Q: The target is a bacterial plasmid stabilization protein, with this sequence: MLKIVRPDSYIKRELKFFKKHSELIDQYSKALKLLSINPHHRSLRLHAIKTKQCHSISINMQYRVLLTLRLMNDGKIVLIDIGNHDVYLN

The starting antibody Fv, numbered sequentially along each chain, is: VH: QVQLVQSGAEVKKPGASVKVSCKGSGYNYSVVFIHWVRQAPGQRLEWIGEIDLFDSKTKYNQKFKGRVTLTVDISASTAYMELSSLRSEDTAVYYCARNDVDIDSLIWGQGTLVTVSS VL: DVVMTQSPLSLPVTPGEPASISCRSSQSLVDDDGDIDLNWYLQKPGQSPQLLIYGASNRFSGVPDRFSGSGSGTDFTLKISRVEAEDVGVYYCMQGLEKPHTFGQGTKVEIK

Computed backbone of the complex, before any changes:
Amino acid sequence: MLKIVRPDSYIKRELKFFKKHSELIDQYSKALKLLSINPHHRSLRLHAIKTKQCHSISINMQYRVLLTLRLMNDGKIVLIDIGNHDVYLN
Amino acid sequence: QVQLVQSGAEVKKPGASVKVSCKGSGYNYSVVFIHWVRQAPGQRLEWIGEIDLFDSKTKYNQKFKGRVTLTVDISASTAYMELSSLRSEDTAVYYCARNDVDIDSLIWGQGTLVTVSS
Amino acid sequence: DVVMTQSPLSLPVTPGEPASISCRSSQSLVDDDGDIDLNWYLQKPGQSPQLLIYGASNRFSGVPDRFSGSGSGTDFTLKISRVEAEDVGVYYCMQGLEKPHTFGQGTKVEIK
């Protein structure tokens, strides 16, 4: 399983996001588990964000909740941000 | 509501160690931290540290100078605080608390009295 | 460490009258997003602390509306519009912005 790394900056954003969206926690937890097994699984909808040298996955398609992350060469997955649609603009 | 249930009171001698447990529900969870706080008699509340239930990473109040160890058993929904090299000043009620995701604040267990005496 | 200072430390009150508790921090508790990391807890006699107010001004679920919090930056206030006998205990402010998280000295509210 790939190691998911949550830096302190990400944890702060994660907590603020779920303060407003606690109903999405189960979907998020399932997405992280699947991400650790296979980041290329179709349900994650992995998408490259070339201008920021990172990727996004979908947490919730209906409300456009994305998780941005970086896939490292050593097999780590570094989480960057979570939010609606515009998260990759950071 | 999430409830946190702590282990019973302990009496220890100086130099010993104590391990307090904190059993909860809903420990499945990427966004849960368990905090530990103590209150010595007549003193203010003092934050000891926290453990991130996602990866068991810890942060400690430097005041405890490596004497404290926080751990978690996810399958048992139980967090632990171990405090070593006990001194009489460590006599206090020890609380666990978890963040409530909706409000980013703490919900507390019932407390565990630890008495350190010779 | 962020120093939290409460006043008064002892507050005898008559039931039905208002009470006000002040909390001052040694640095601003406003984070990068403009949110305030200041919480108020009540520790009733023989009980663990219970949350009253989070984010300086938001009442926790089930907390009566006679409790209100206000303030920003470094100066915060908890008000009880009409004190009831069940409100006795020690009130603490806590900052969650910096680690270690720190508490005020407590304000003991009691019926006179």

A: All the structures and binding effects discussed here are computed, not measured.

Q: The first step pairs heavy-chain F54D with light-chain D33W. F54 rests against target I4, R6 and L32, while D33 forms a salt bridge with target K16. Should I expect the pair to leave binding intact, or change it?

A: Change it, much for the worse in the prediction. No reliable bound structure emerges. Losing the ring's packing or the charge pair could each hurt, but this step cannot separate them.

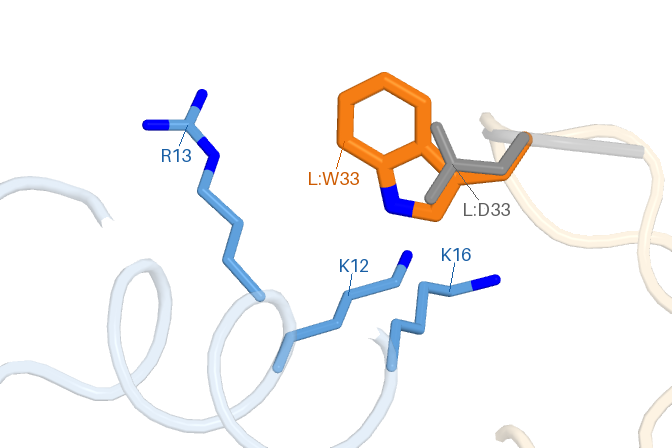
Light-chain D33W, overlaid on the earlier pose, with the old side chain gray, the new one orange and target K12, R13 and K16 blue. Here and below, any dashes link polar atoms that lie close in one sampled model; only those that persist from model to model count as bonds in the text.

Q: Heavy-chain D52 forms a salt bridge with target R6. Say whether D52T raises binding.

A: It doesn't; predicted binding falls sharply. The new contacts are uncertain, but neutral threonine cannot balance arginine's charge, which probably matters.

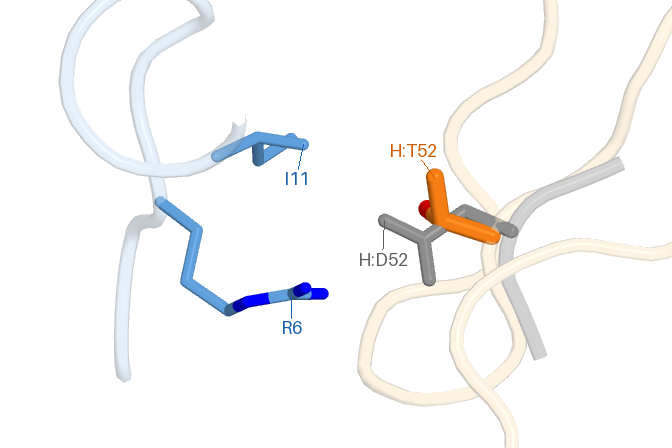
Heavy-chain D52T beside target R6 and I11.

Q: Light-chain D31 lies against target K12 and pairs with target K16. True or false: D31E would boost affinity.

A: False; predicted affinity goes down, and the binder has no dependable placement. Glutamate keeps the charge, so its extra length may be the trouble.

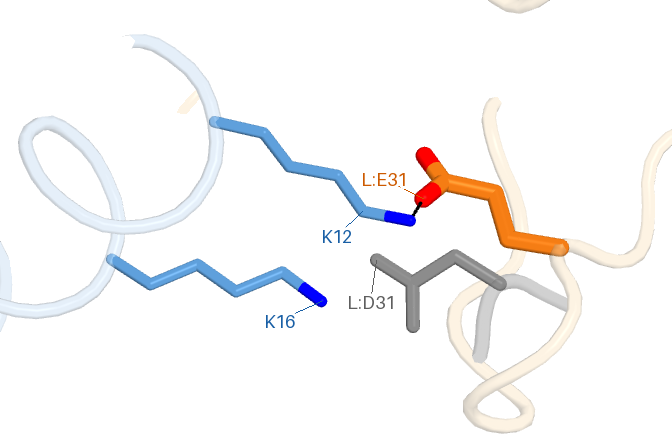
Light-chain D31E with target K12 and K16.

Q: Heavy-chain V31 nestles against target E14, F18 and I25. Is V31W a downgrade from the running best?

A: Yes, a large predicted downgrade. The bound arrangement is unclear, but tryptophan may be too bulky for a space that fits valine.

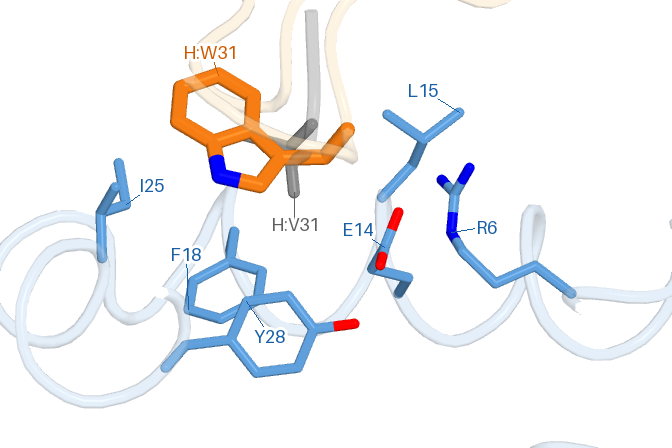
Heavy-chain V31W among target R6, E14, L15, F18, I25 and Y28.

Q: Heavy-chain F54Y adds a hydroxyl to the ring touching target I4, R6 and L32. Does that leave binding intact?

A: No, modelled binding becomes far weaker, with no trustworthy structure. This largely greasy patch may have neither room nor a hydrogen-bond partner for the hydroxyl.

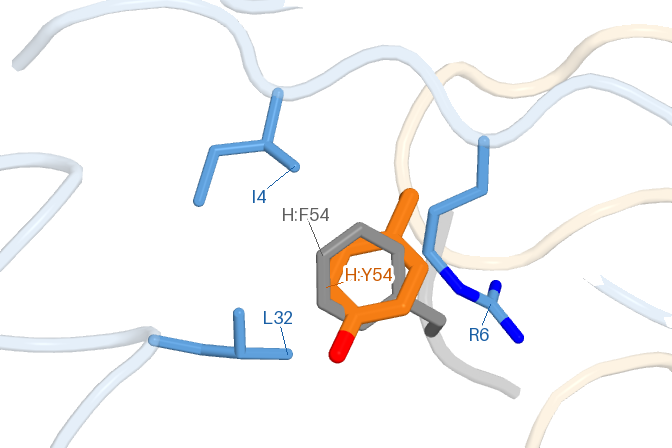
Heavy-chain F54Y with target I4, R6 and L32.

Q: Light-chain D35 makes a salt bridge to target K16. Does D35E raise binding?

A: It doesn't; predicted binding is about flat. Glutamate leans on the lysine without the salt bridge, perhaps trading one contact for a comparable one. The start remains the running best.

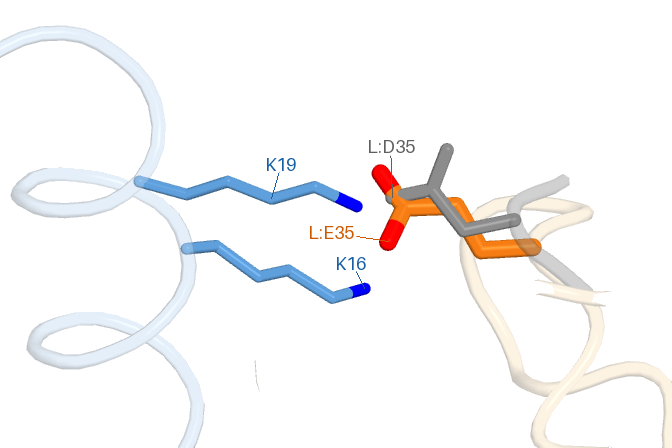
Light-chain D35E near target K16 and K19.

Q: Heavy-chain N28 grazes target D26, and heavy-chain F54 covers target I4, R6 and L32. True or false: N28Y/F54S would boost affinity.

A: False; expected affinity drops steeply, and the contacts cannot be assigned. Losing phenylalanine is a plausible cause, given the earlier mutations there, though neither change is isolated.

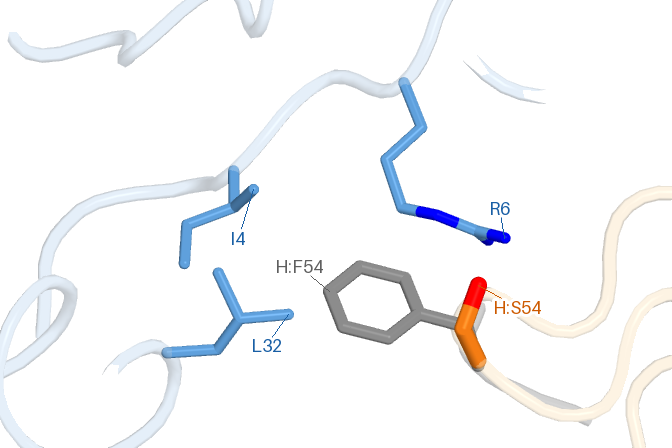
Heavy-chain F54S, overlaid on the earlier pose, with target I4, R6 and L32.

Q: Light-chain D31Y replaces the aspartate that meets target K12 and K16. Should it count as a downgrade?

A: Yes, a severe one in the prediction, with no settled binding position. Since glutamate also loses ground, this site seems to need a side chain both short and acidic.

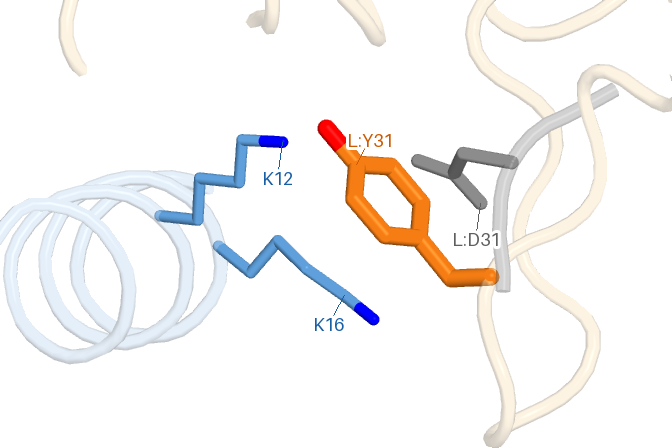
Light-chain D31Y beside target K12 and K16.

Q: Heavy-chain S30 touches target Y28 and hydrogen-bonds to target S29. Should I expect S30V to preserve binding, or change it?

A: Change it, for the better as modelled. Valine gives up the hydrogen bond but packs against both residues, and its nonpolar surface probably suits this stretch of helix. S30V joins the running best.

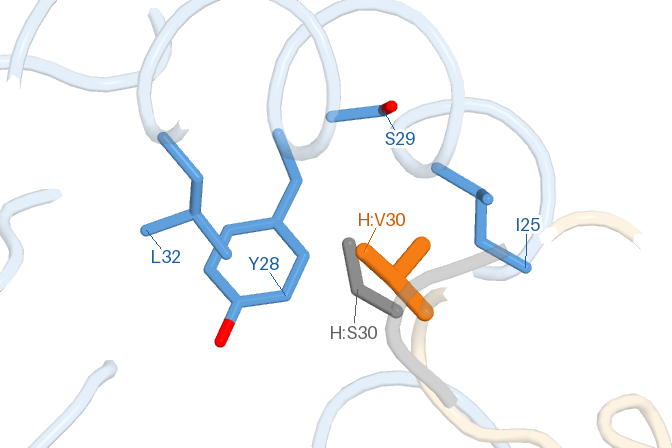
Heavy-chain S30V with target I25, Y28, S29 and L32.

Q: Heavy-chain N28 now skims target I25, D26 and S29, while light-chain D37 has no lasting target contact. Say whether heavy-chain N28T with light-chain D37Y raises binding.

A: It does in the prediction, and both carry forward. The threonine packs against target I25, and the tyrosine brushes target K12 and K16. Heavy-chain V101 gains contact with target F18, while light-chain D32 loses its salt bridge to target K12 and light-chain D33 its packing against target K16. Better nonpolar contact may outweigh those losses, but neither mutation can take the credit alone.

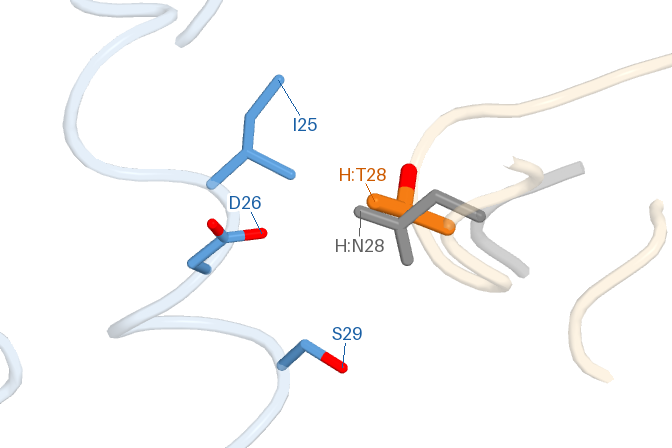
Heavy-chain N28T near target I25, D26 and S29.

Q: Heavy-chain D52 still pairs with target R6. True or false: D52M would boost affinity.

A: False; computed affinity goes far down. Methionine lies against target R6 and I11, and heavy-chain V30 gains a backbone hydrogen bond to that arginine, while light-chain D31 stops packing against target K12. As with threonine, the missing salt bridge is the likely cost.

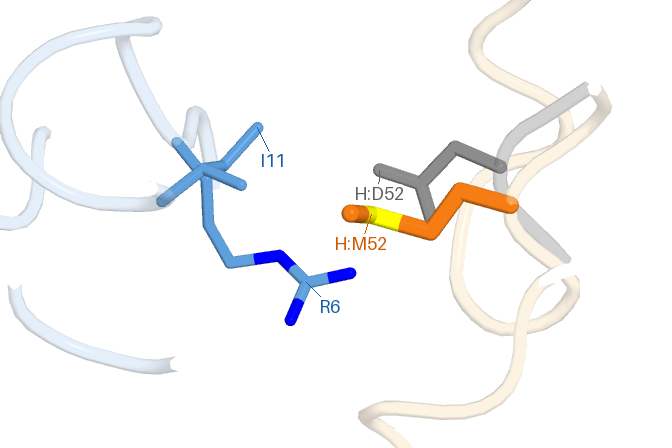
Heavy-chain D52M beside target R6 and I11.

Q: Heavy-chain V101 sits against target F18, and light-chain Y37 brushes target K12 and K16. Is heavy-chain V101L with light-chain Y37E a downgrade?

A: Yes, a large predicted one. Leucine only grazes target F18, K19 and I25, and glutamate finds no steady partner. Heavy-chain V31 gains contact with target L15, and light-chain D33 bridges to target R13 and packs against target K16. Looser contact at either mutated site may outweigh these gains.

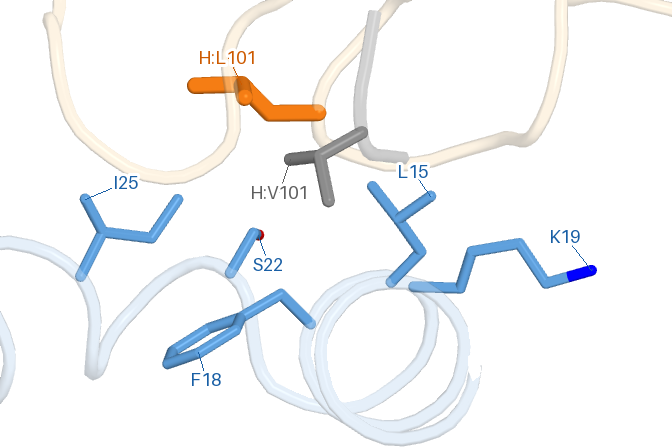
Heavy-chain V101L among target L15, F18, K19, S22 and I25.

Q: Heavy-chain I103 makes no consistent contact with the target. Does I103T leave binding as it is, or change it?

A: It improves predicted binding and enters the running best. Threonine lightly touches target K19, light-chain D33 gains a salt bridge to target R13, and light-chain D31 loses its packing against target K12. So faint a direct contact hardly explains the gain, which may be indirect.

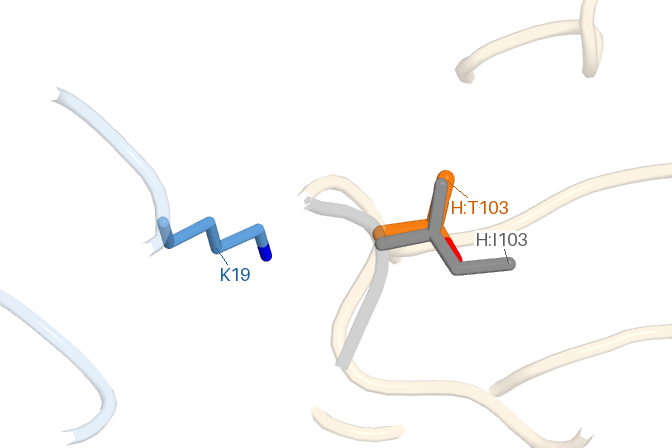
Heavy-chain I103T near target K19.

Q: Heavy-chain T103 just reaches target K19. Does T103Y raise binding?

A: It doesn't; it lowers modelled binding. Tyrosine, like isoleucine, holds no steady target contact, so this loop may prefer a small polar residue.

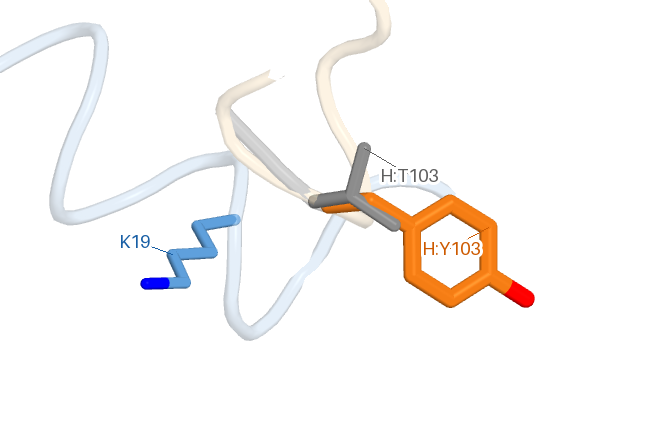
Heavy-chain T103Y near target K19.

Q: In the running best, heavy-chain T28 only skims target I25, D26 and S29. True or false: T28Q would boost affinity.

A: False; predicted affinity stays about level, so threonine remains. Glutamine packs against target I25 and hydrogen-bonds to target D26 and S29. Those bonds may only repay the cost of shedding water and fixing a flexible side chain.

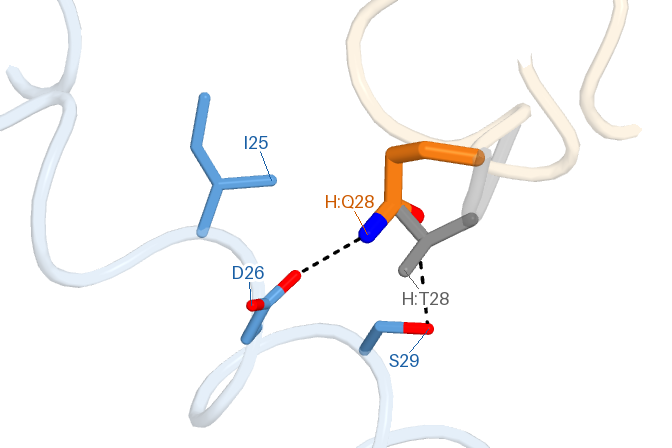
Heavy-chain T28Q with target I25, D26 and S29.

Q: Heavy-chain N99 makes glancing contact with target L15. Should N99Q be considered a downgrade?

A: Yes, a predicted downgrade. Glutamine touches that leucine just as faintly, while heavy-chain D104 loses its packing against target K19. The longer side chain may disturb the loop.

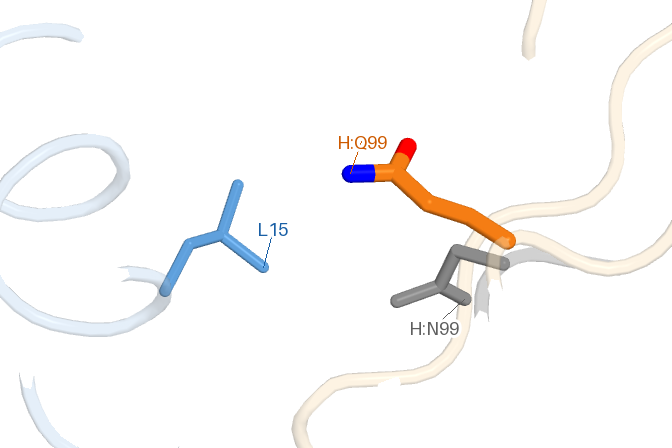
Heavy-chain N99Q beside target L15.

Q: Which design ranks best overall?

A: The one with heavy-chain N28T/S30V/I103T and light-chain D37Y. It is predicted to bind far better than the start, with a confidently modelled interface. Its sequence is: VH: QVQLVQSGAEVKKPGASVKVSCKGSGYTYVVVFIHWVRQAPGQRLEWIGEIDLFDSKTKYNQKFKGRVTLTVDISASTAYMELSSLRSEDTAVYYCARNDVDTDSLIWGQGTLVTVSS VL: DVVMTQSPLSLPVTPGEPASISCRSSQSLVDDDGDIYLNWYLQKPGQSPQLLIYGASNRFSGVPDRFSGSGSGTDFTLKISRVEAEDVGVYYCMQGLEKPHTFGQGTKVEIK

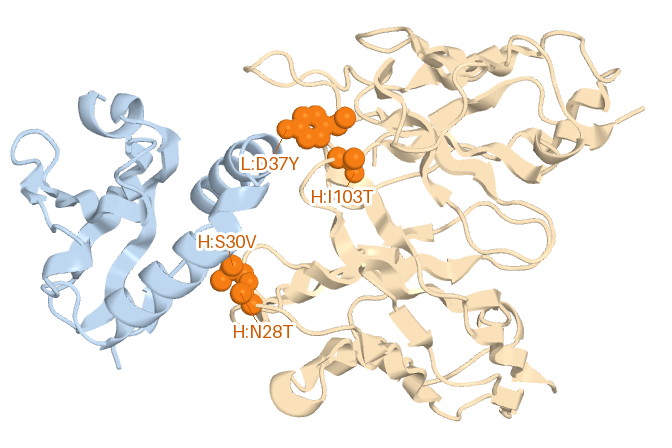
The final complex, with the target pale blue, the binder pale orange and side chains that differ from the start as orange spheres.

Q: What does this target want from a binder?

A: The predictions favor closely fitted nonpolar groups on the heavy chain: V30 against target Y28 and S29, V31 against target E14 and F18, V101 against target F18 and I25, F33 against target I11 and L15, and F54 against target I4, R6 and L32.

They also favor matched charges. Heavy-chain D52 pairs with target R6, and heavy-chain K57 and K59 with target D8. Light-chain D31, D33 and D35 gather around target K16, with D33 also reaching target R13. At the edges, they favor threonine at heavy-chain 103, and threonine or glutamine at heavy-chain 28 alongside light-chain Y37.

They argue against removing the charge of heavy-chain D52, replacing heavy-chain F54 even with tyrosine, or adding bulk at heavy-chain 31, 99 or 103. Glutamate is tolerated at light-chain 35, but light-chain 31 is best left as aspartate.